# Designing a minibinder against acyl-homoserine-lactone synthase

How does a small helical protein grip a surface where arginines lie among exposed hydrophobic side chains and a glutamate? Covering nonpolar atoms is favorable, but taking water away from a charge is costly. That is the problem at this site on acyl-homoserine-lactone synthase from Pseudomonadota, an enzyme that makes quorum-sensing signals.

Target sequence: MNVISGAAAELSSELFSKISSYRHKVFVETLQWKLETKDGAELDQFDHADTVYVVAQDNQGEVNGCARLLPTNQPYLLSEVFPQLLKGAAPPCTTEVWELSRFAAVDFSKKNETPLAQVSSSNAYQLLQASIDCAARRGAKRLITVSPIGIERWLLRGGFKAHRSGPPMLIDGHRIFACLIDV

Starting binder, 71 residues: SEEEFYNEISLKLKNLMRKIVDEIKKTKDPKKKKIAEDLLDQADAVFESNDSKILEKVYKKVRKIFKKEFE

Folding the sequences together gives this model.
Amino acid sequence: MNVISGAAAELSSELFSKISSYRHKVFVETLQWKLETKDGAELDQFDHADTVYVVAQDNQGEVNGCARLLPTNQPYLLSEVFPQLLKGAAPPCTTEVWELSRFAAVDFSKKNETPLAQVSSSNAYQLLQASIDCAARRGAKRLITVSPIGIERWLLRGGFKAHRSGPPMLIDGHRIFACLIDV
Amino acid sequence: SEEEFYNEISLKLKNLMRKIVDEIKKTKDPKKKKIAEDLLDQADAVFESNDSKILEKVYKKVRKIFKKEFE
């Protein structure tokens, strides 16, 4: 598992295209999230030149993991789209808290494994640790996420310290919460 | 309310799972480690359920055994 990180402006256009296509395969095609797409790419308003990405590649250069990091002193998904998860508390707005989103560690070259089994693998925990390390190098003390409740269990089993920044809410049939992760 | 009860029991179950994970890490007795692992698996199986009564039932069962064996 080869992991690199950097702002969108620091990545080659070829690698960025692989990231956006990988996100489409995971979140739209596999998980069936109702997201805006264009020509097999999944990007949203939070994907801009300063957005930080953590990308895993195999020995063939194919993407087999991704994560997105945004400092909370700029617009981010929780504050702009899901502020109700904080039950009226002010969203974090500090360079010491970064948002983690679009996290996936699915390897599509492994035809005999389901995406869920791969999320539970050591590769997924390695990608999370790499994302934490990347955020830490950029000044983060904590990560915040908008996550399904099952991610809390997954973090717990992986030895990560996670805290609820508000109670879970049922949104479109899924239990979702604002999760803080210690860096 | 029903939402408040769900959130209360869900948090209790999560906190109990944390204690179980800590016990798995620290115990050197293979028999006790197996018991803790079985308890964690039972909690896992229901954690994502939207049915608060199932969560409460499993929480009480797992907590009783955990208290007996590790407290």

All structures and binding outcomes here are computed predictions, untested by experiment. Each variant is made from, and compared with, the best design so far, called the parent. Residues numbered up to 71 are the binder's, and those from 149 upward are the target's.

## E3Q and F47L

Q: In your view, is E3Q with F47L a gain or a loss for binding?

A: Seemingly a large loss, as predicted. In the parent, E3 forms a salt bridge with target R175, and F47 rests against I149, E152 and R153. The variant cannot be placed reliably on the target. Either the lost charge or the lost ring could be responsible.

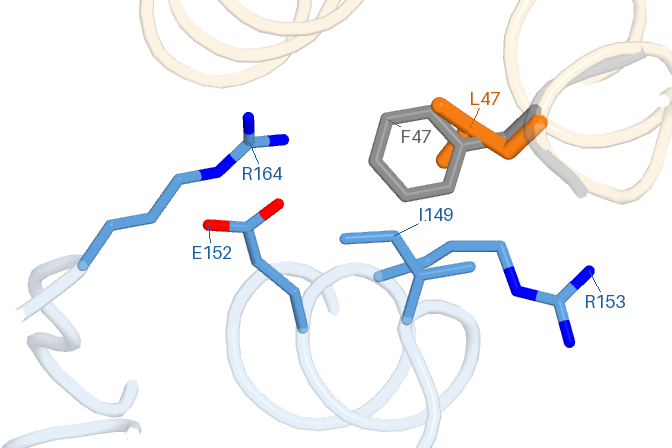
F47L laid onto the parent's pose near target I149, E152, R153 and R164, with the old side chain gray, the new one orange and target residues blue. Only one of the repeated predictions is pictured each time, with dashes for its possible hydrogen bonds; the text follows the consensus of the predictions, so the two can differ.

## R18W and E48W

Q: I need a binder at least as good as the parent. Does R18W with E48W clear that bar?

A: No, it is predicted to fall far short. R18 touches target L156 and hydrogen-bonds to the F160 backbone, while loop residue E48 touches G150 and pairs with R153. Two bulky tryptophans may disrupt these polar links, but no trustworthy complex emerges to show how.

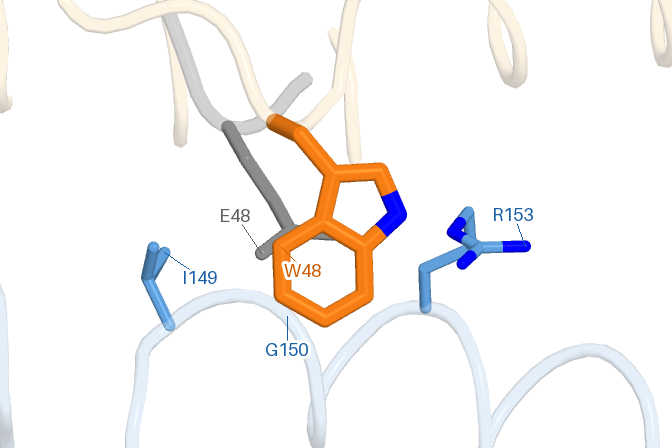
E48W with target I149, G150 and R153.

## K14S

Q: Is binding increased, decreased or unchanged by K14S?

A: Increased, in the prediction. K14, on helix 1, lies against target E152 and L156, whereas serine hydrogen-bonds to E152. Binder D41 gains a salt bridge to R157, although L11 and V21 lose their packing. A short hydroxyl side chain seems to suit the space beside the glutamate. This variant becomes the parent.

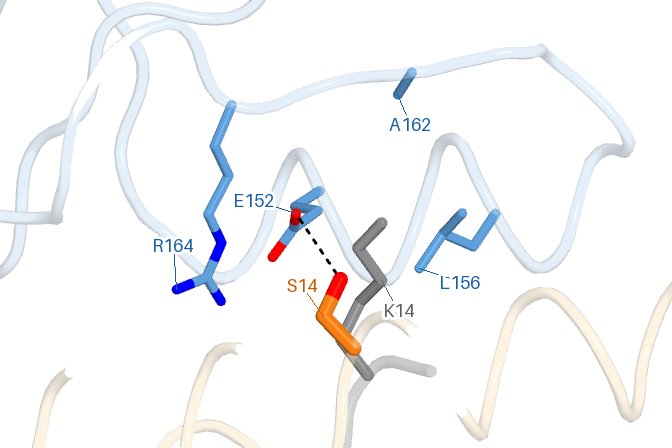
K14S with target E152, L156, A162 and R164.

## N7D and D41A

Q: Does binding survive N7D with D41A intact?

A: No, predicted binding weakens sharply. Position 7 touches target P167 either way, but alanine removes the bridge from D41 to R157, and L40 and D44 stop packing against that arginine. New contacts by M17 and V21 do not compensate. Helix 2 may have loosened, though a new charge beside the nonpolar proline could also hurt.

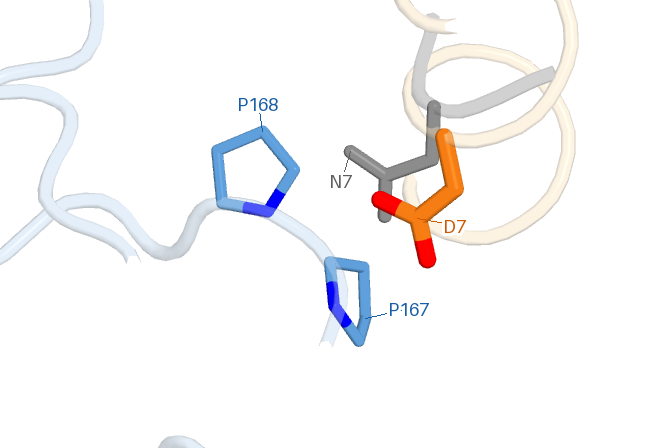
N7D with target P167 and P168.

## L11K and D41A

Q: What does L11K with D41A do to affinity for the target?

A: It lowers the predicted affinity. Position 11, on helix 1, only grazes target R164 as leucine or lysine. R157 again loses its bridge to D41 and its packing with D44, a plausible cause, but neither mutation is tested alone.

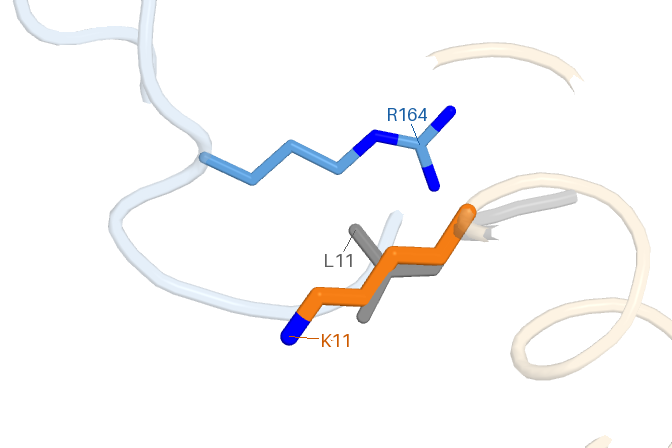
L11K with target R164.

## L11R

Q: True or false: with L11R, the binder no longer binds as well as the parent.

A: True, it is expected to bind less well. Arginine, like leucine, merely brushes target R164, so the contacts do not explain the loss.

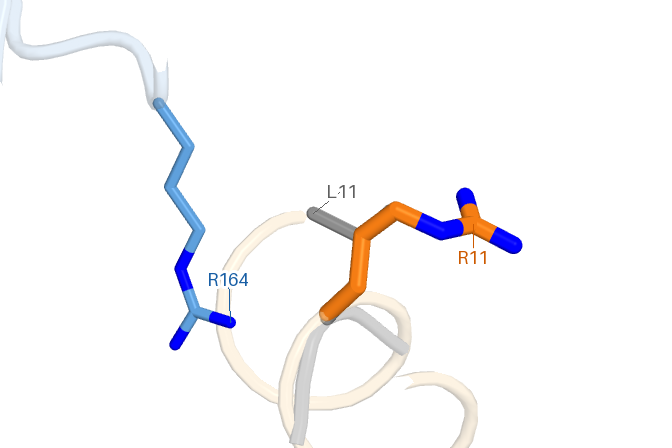
L11R with target R164.

## S14L and D22K

Q: Would you call S14L with D22K a gain or a loss?

A: Seemingly a loss in modelled binding. Leucine trades the hydrogen bond to target E152 for packing against E152 and L156. Further along helix 1, reversing the charge of D22 breaks its salt bridge with K161. The D41 bridge also goes, while M17 gains contact with R153. The added packing apparently cannot replace the polar links.

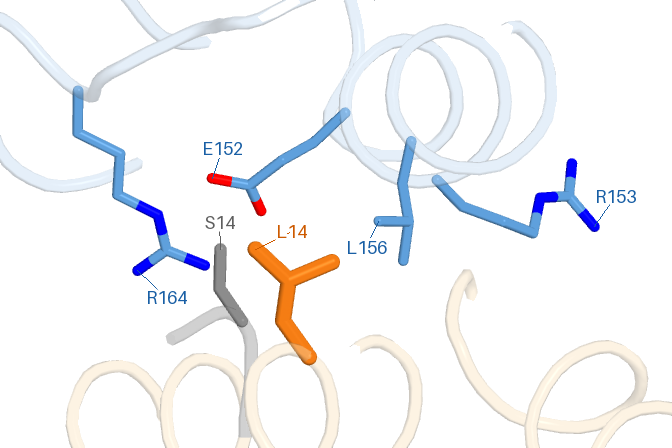
S14L with target E152, R153, L156 and R164.

## L40D

Q: Does L40D give a binder at least as good as the parent?

A: No, its prediction falls far short. L40, on helix 2, leans against target R157, and with aspartate there no dependable binding arrangement is found. An acid might seem a natural partner for arginine, but this position probably needs nonpolar surface to lie along that long side chain.

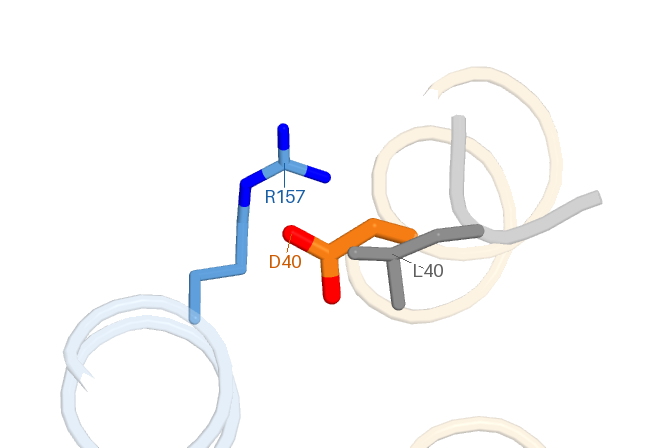
L40D laid onto the parent's pose, with target R157.

## S10I and S14F

Q: Classify the effect of S10I with S14F on binding as increased, decreased or unchanged.

A: Decreased, as computed. The parent's serines hydrogen-bond to target R164 and E152. In the variant the binder sits differently, with I10 against P168 and F14 against R164, G166 and P167. The two hydroxyls may help hold helix 1 in register.

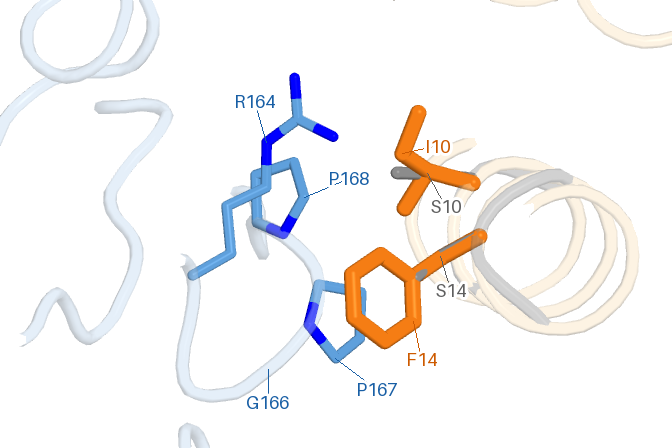
S14F and S10I with target R164, G166, P167 and P168, the parent laid onto the variant's pose.

## L11D and N50S

Q: Does binding come through L11D with N50S intact?

A: No, it weakens greatly in the model. D11 still only skims target R164, while serine in the loop loses N50's hydrogen bond to R175, which may account for some of the drop. Variants with either charge at position 11 fare worse, so simple repulsion from R164 cannot explain them all.

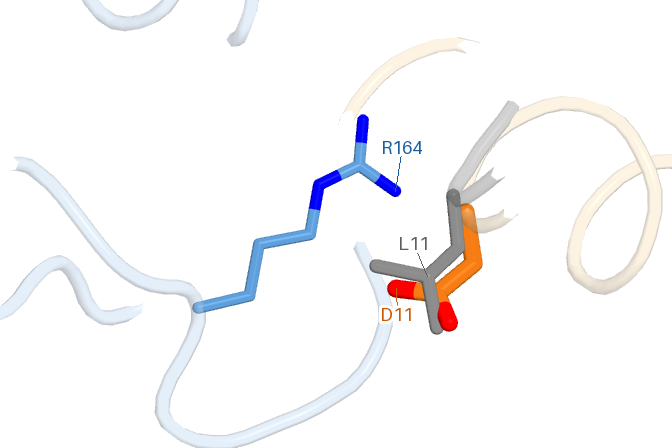
L11D with target R164.

## S14A and L40W

Q: Tell me what S14A with L40W does to affinity.

A: It lowers the computed affinity steeply. The binder shifts: A14 touches target P167 instead of bonding to E152, and W40 keeps no lasting contact where leucine met R157. The missing hydroxyl, the large indole or both may displace it.

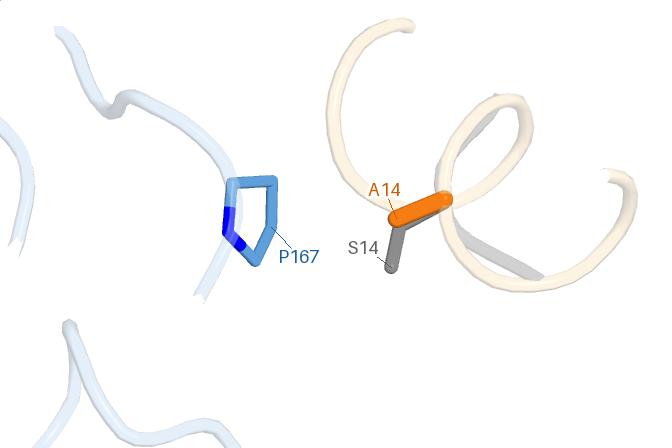
S14A with target P167, the parent laid onto the variant's pose.

## K25T

Q: True or false: the K25T variant binds less well than the parent.

A: True, and by a wide predicted margin. K25 reaches from helix 1 to hydrogen-bond with the backbone of target G159, in a loop. Threonine makes no stable contact, and the binder settles differently. Lysine's length and terminal amine probably help anchor this end of the helix.

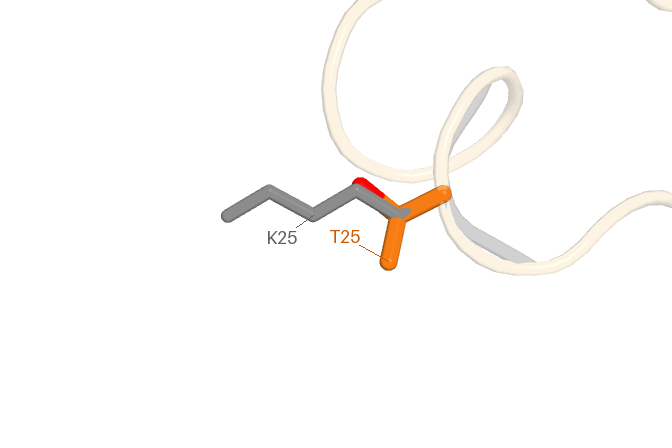
K25T, with the parent laid onto the variant's pose.

## L40F and K57R

Q: Is L40F with K57R a gain or a loss, in your view?

A: Seemingly neither; the prediction is a wash. Phenylalanine lies against target R157 as leucine does, though D44 loses its packing there. Position 57, on helix 3, has no persistent target contact in either form. Neither mutation is carried forward from this variant.

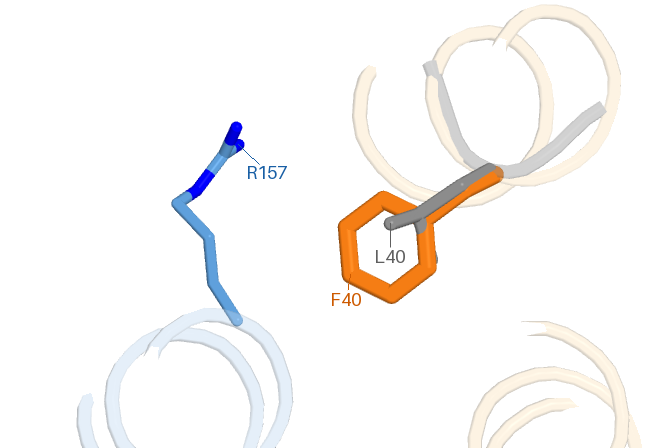
L40F with target R157.

## R18Y and L40F

Q: The parent sets the bar. Does R18Y with L40F clear it?

A: Yes, and predicted binding far surpasses it. Where R18 touches only target L156, tyrosine spreads across E152, L156, K161 and A162 and hydrogen-bonds to E152. F40 meets L156 as well as R157. Binder M17 and F47 also close onto L156, and K25 onto G159, although R157 loses the D41 bridge and D44 packing.

Since L40F changes little alongside K57R, tyrosine is the likelier driver, but the two rings may cooperate in covering L156. This variant becomes the parent.

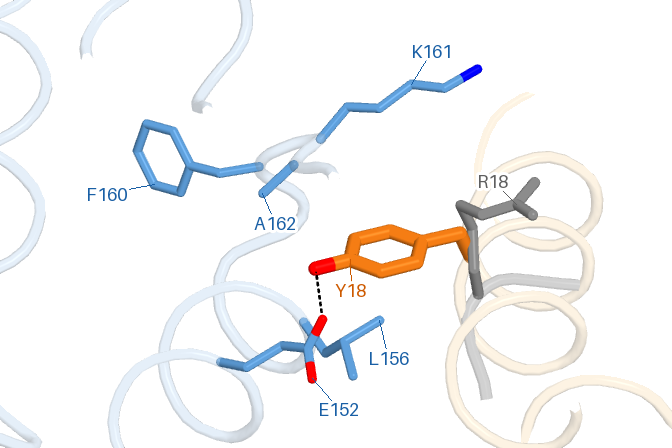
R18Y with target E152, L156, F160, K161 and A162.

## F40R

Q: Does F40R leave binding increased, decreased or unchanged?

A: Greatly decreased, by prediction. F40 covers target L156 and R157, and the arginine variant has no credible docked position. A positive charge probably suits neither neighbor. Together with L40D, this suggests that position 40 tolerates charge of either sign poorly.

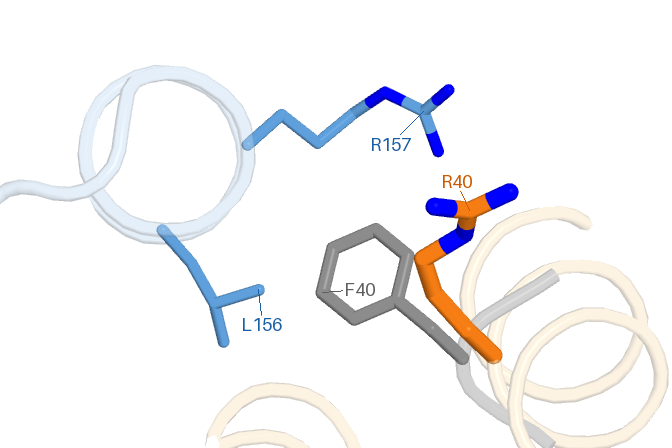
F40R with target L156 and R157.

## S10T and Y18R

Q: Does binding survive S10T with Y18R intact?

A: No, modelled binding weakens severely. Threonine keeps the hydrogen bond to target R164, but arginine retains only L156 among tyrosine's partners. Binder M17 and F47 leave L156, and E48 loses its packing on R153, while N7 gains hydrogen bonds to R164 and P168. Losing tyrosine is the likelier cause, though S10T may contribute.

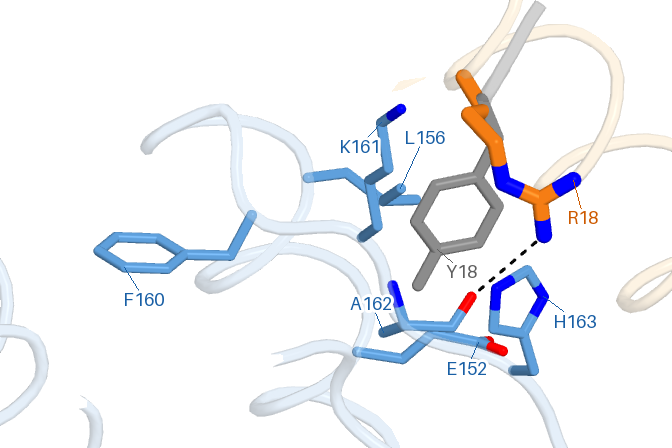
Y18R with target E152, L156, F160, K161, A162 and H163.

## N50E and F66Y

Q: What does N50E with F66Y do to affinity?

A: It raises the expected affinity. N50's hydrogen bond to target R175 becomes a salt bridge with added packing, consistent with glutamate's charge and longer reach. Position 66, on helix 3, has no lasting target contact before or after. The contacts point to N50E, though it is not tested alone. Both mutations pass into the new parent.

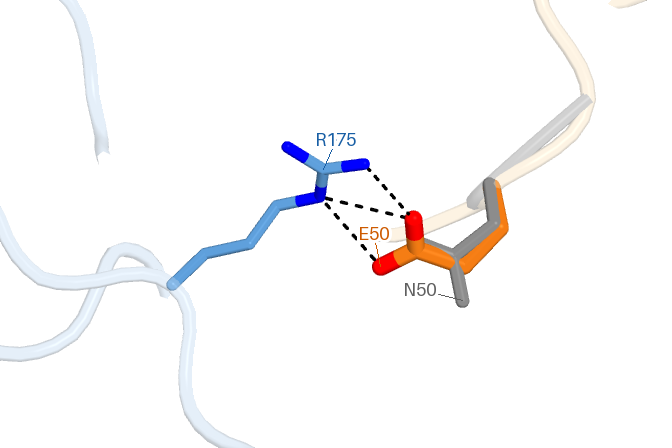
N50E with target R175.

## F40I and D44Y

Q: True or false: with F40I and D44Y, the binder no longer binds as well as the parent.

A: True, it is predicted to bind far less well. In the parent, F40 covers target L156 and R157, and D44, a turn along helix 2, bridges both R153 and R157. The variant's placement is too uncertain to read. Losing the double salt bridge is a plausible cause, as is losing the ring at position 40.

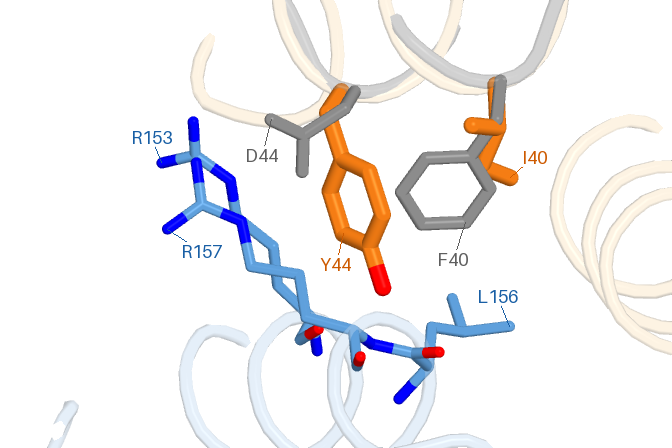
D44Y and F40I laid onto the parent's pose, with target R153, L156 and R157.

## What this target wants from a binder

The best design carries K14S, R18Y, L40F, N50E and F66Y. Its interface is modelled with confidence, and it is predicted to bind far better than the starting binder.

Final sequence: SEEEFYNEISLKLSNLMYKIVDEIKKTKDPKKKKIAEDLFDQADAVFESEDSKILEKVYKKVRKIYKKEFE

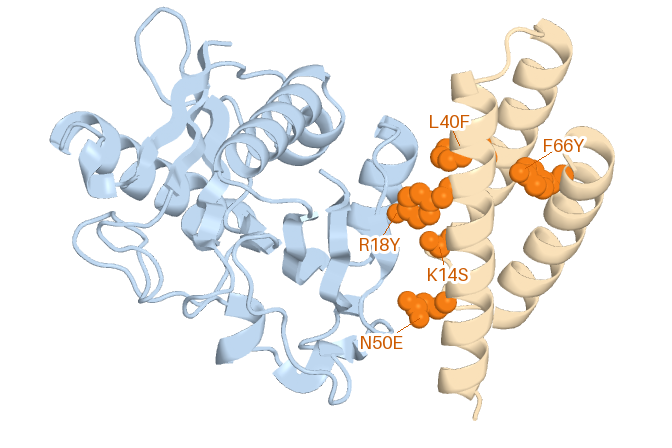
The whole final complex, with the target pale blue, the binder pale orange and side chains that differ from the start as orange spheres.

The predictions favor a nonpolar, aromatic center around target L156, formed by binder M17, Y18, F40 and F47, with the tyrosine also bonding to E152. Around it they favor acids facing the target's basic residues: E3 and E50 at R175, D22 at K161, D44 at R153 and R157, and E48 at R153. Along helix 1, they favor small hydroxyl side chains at positions 10 and 14, for R164 and E152, and a lysine at 25 that reaches the G159 backbone.

Single mutations argue against charge at position 40, threonine at 25, arginine at 11 and lysine at 14. Paired mutations suggest, less firmly, avoiding hydrophobic replacements for the two serines, tryptophan at 18, 40 or 48, and removal of the acids that pair with the target's charges.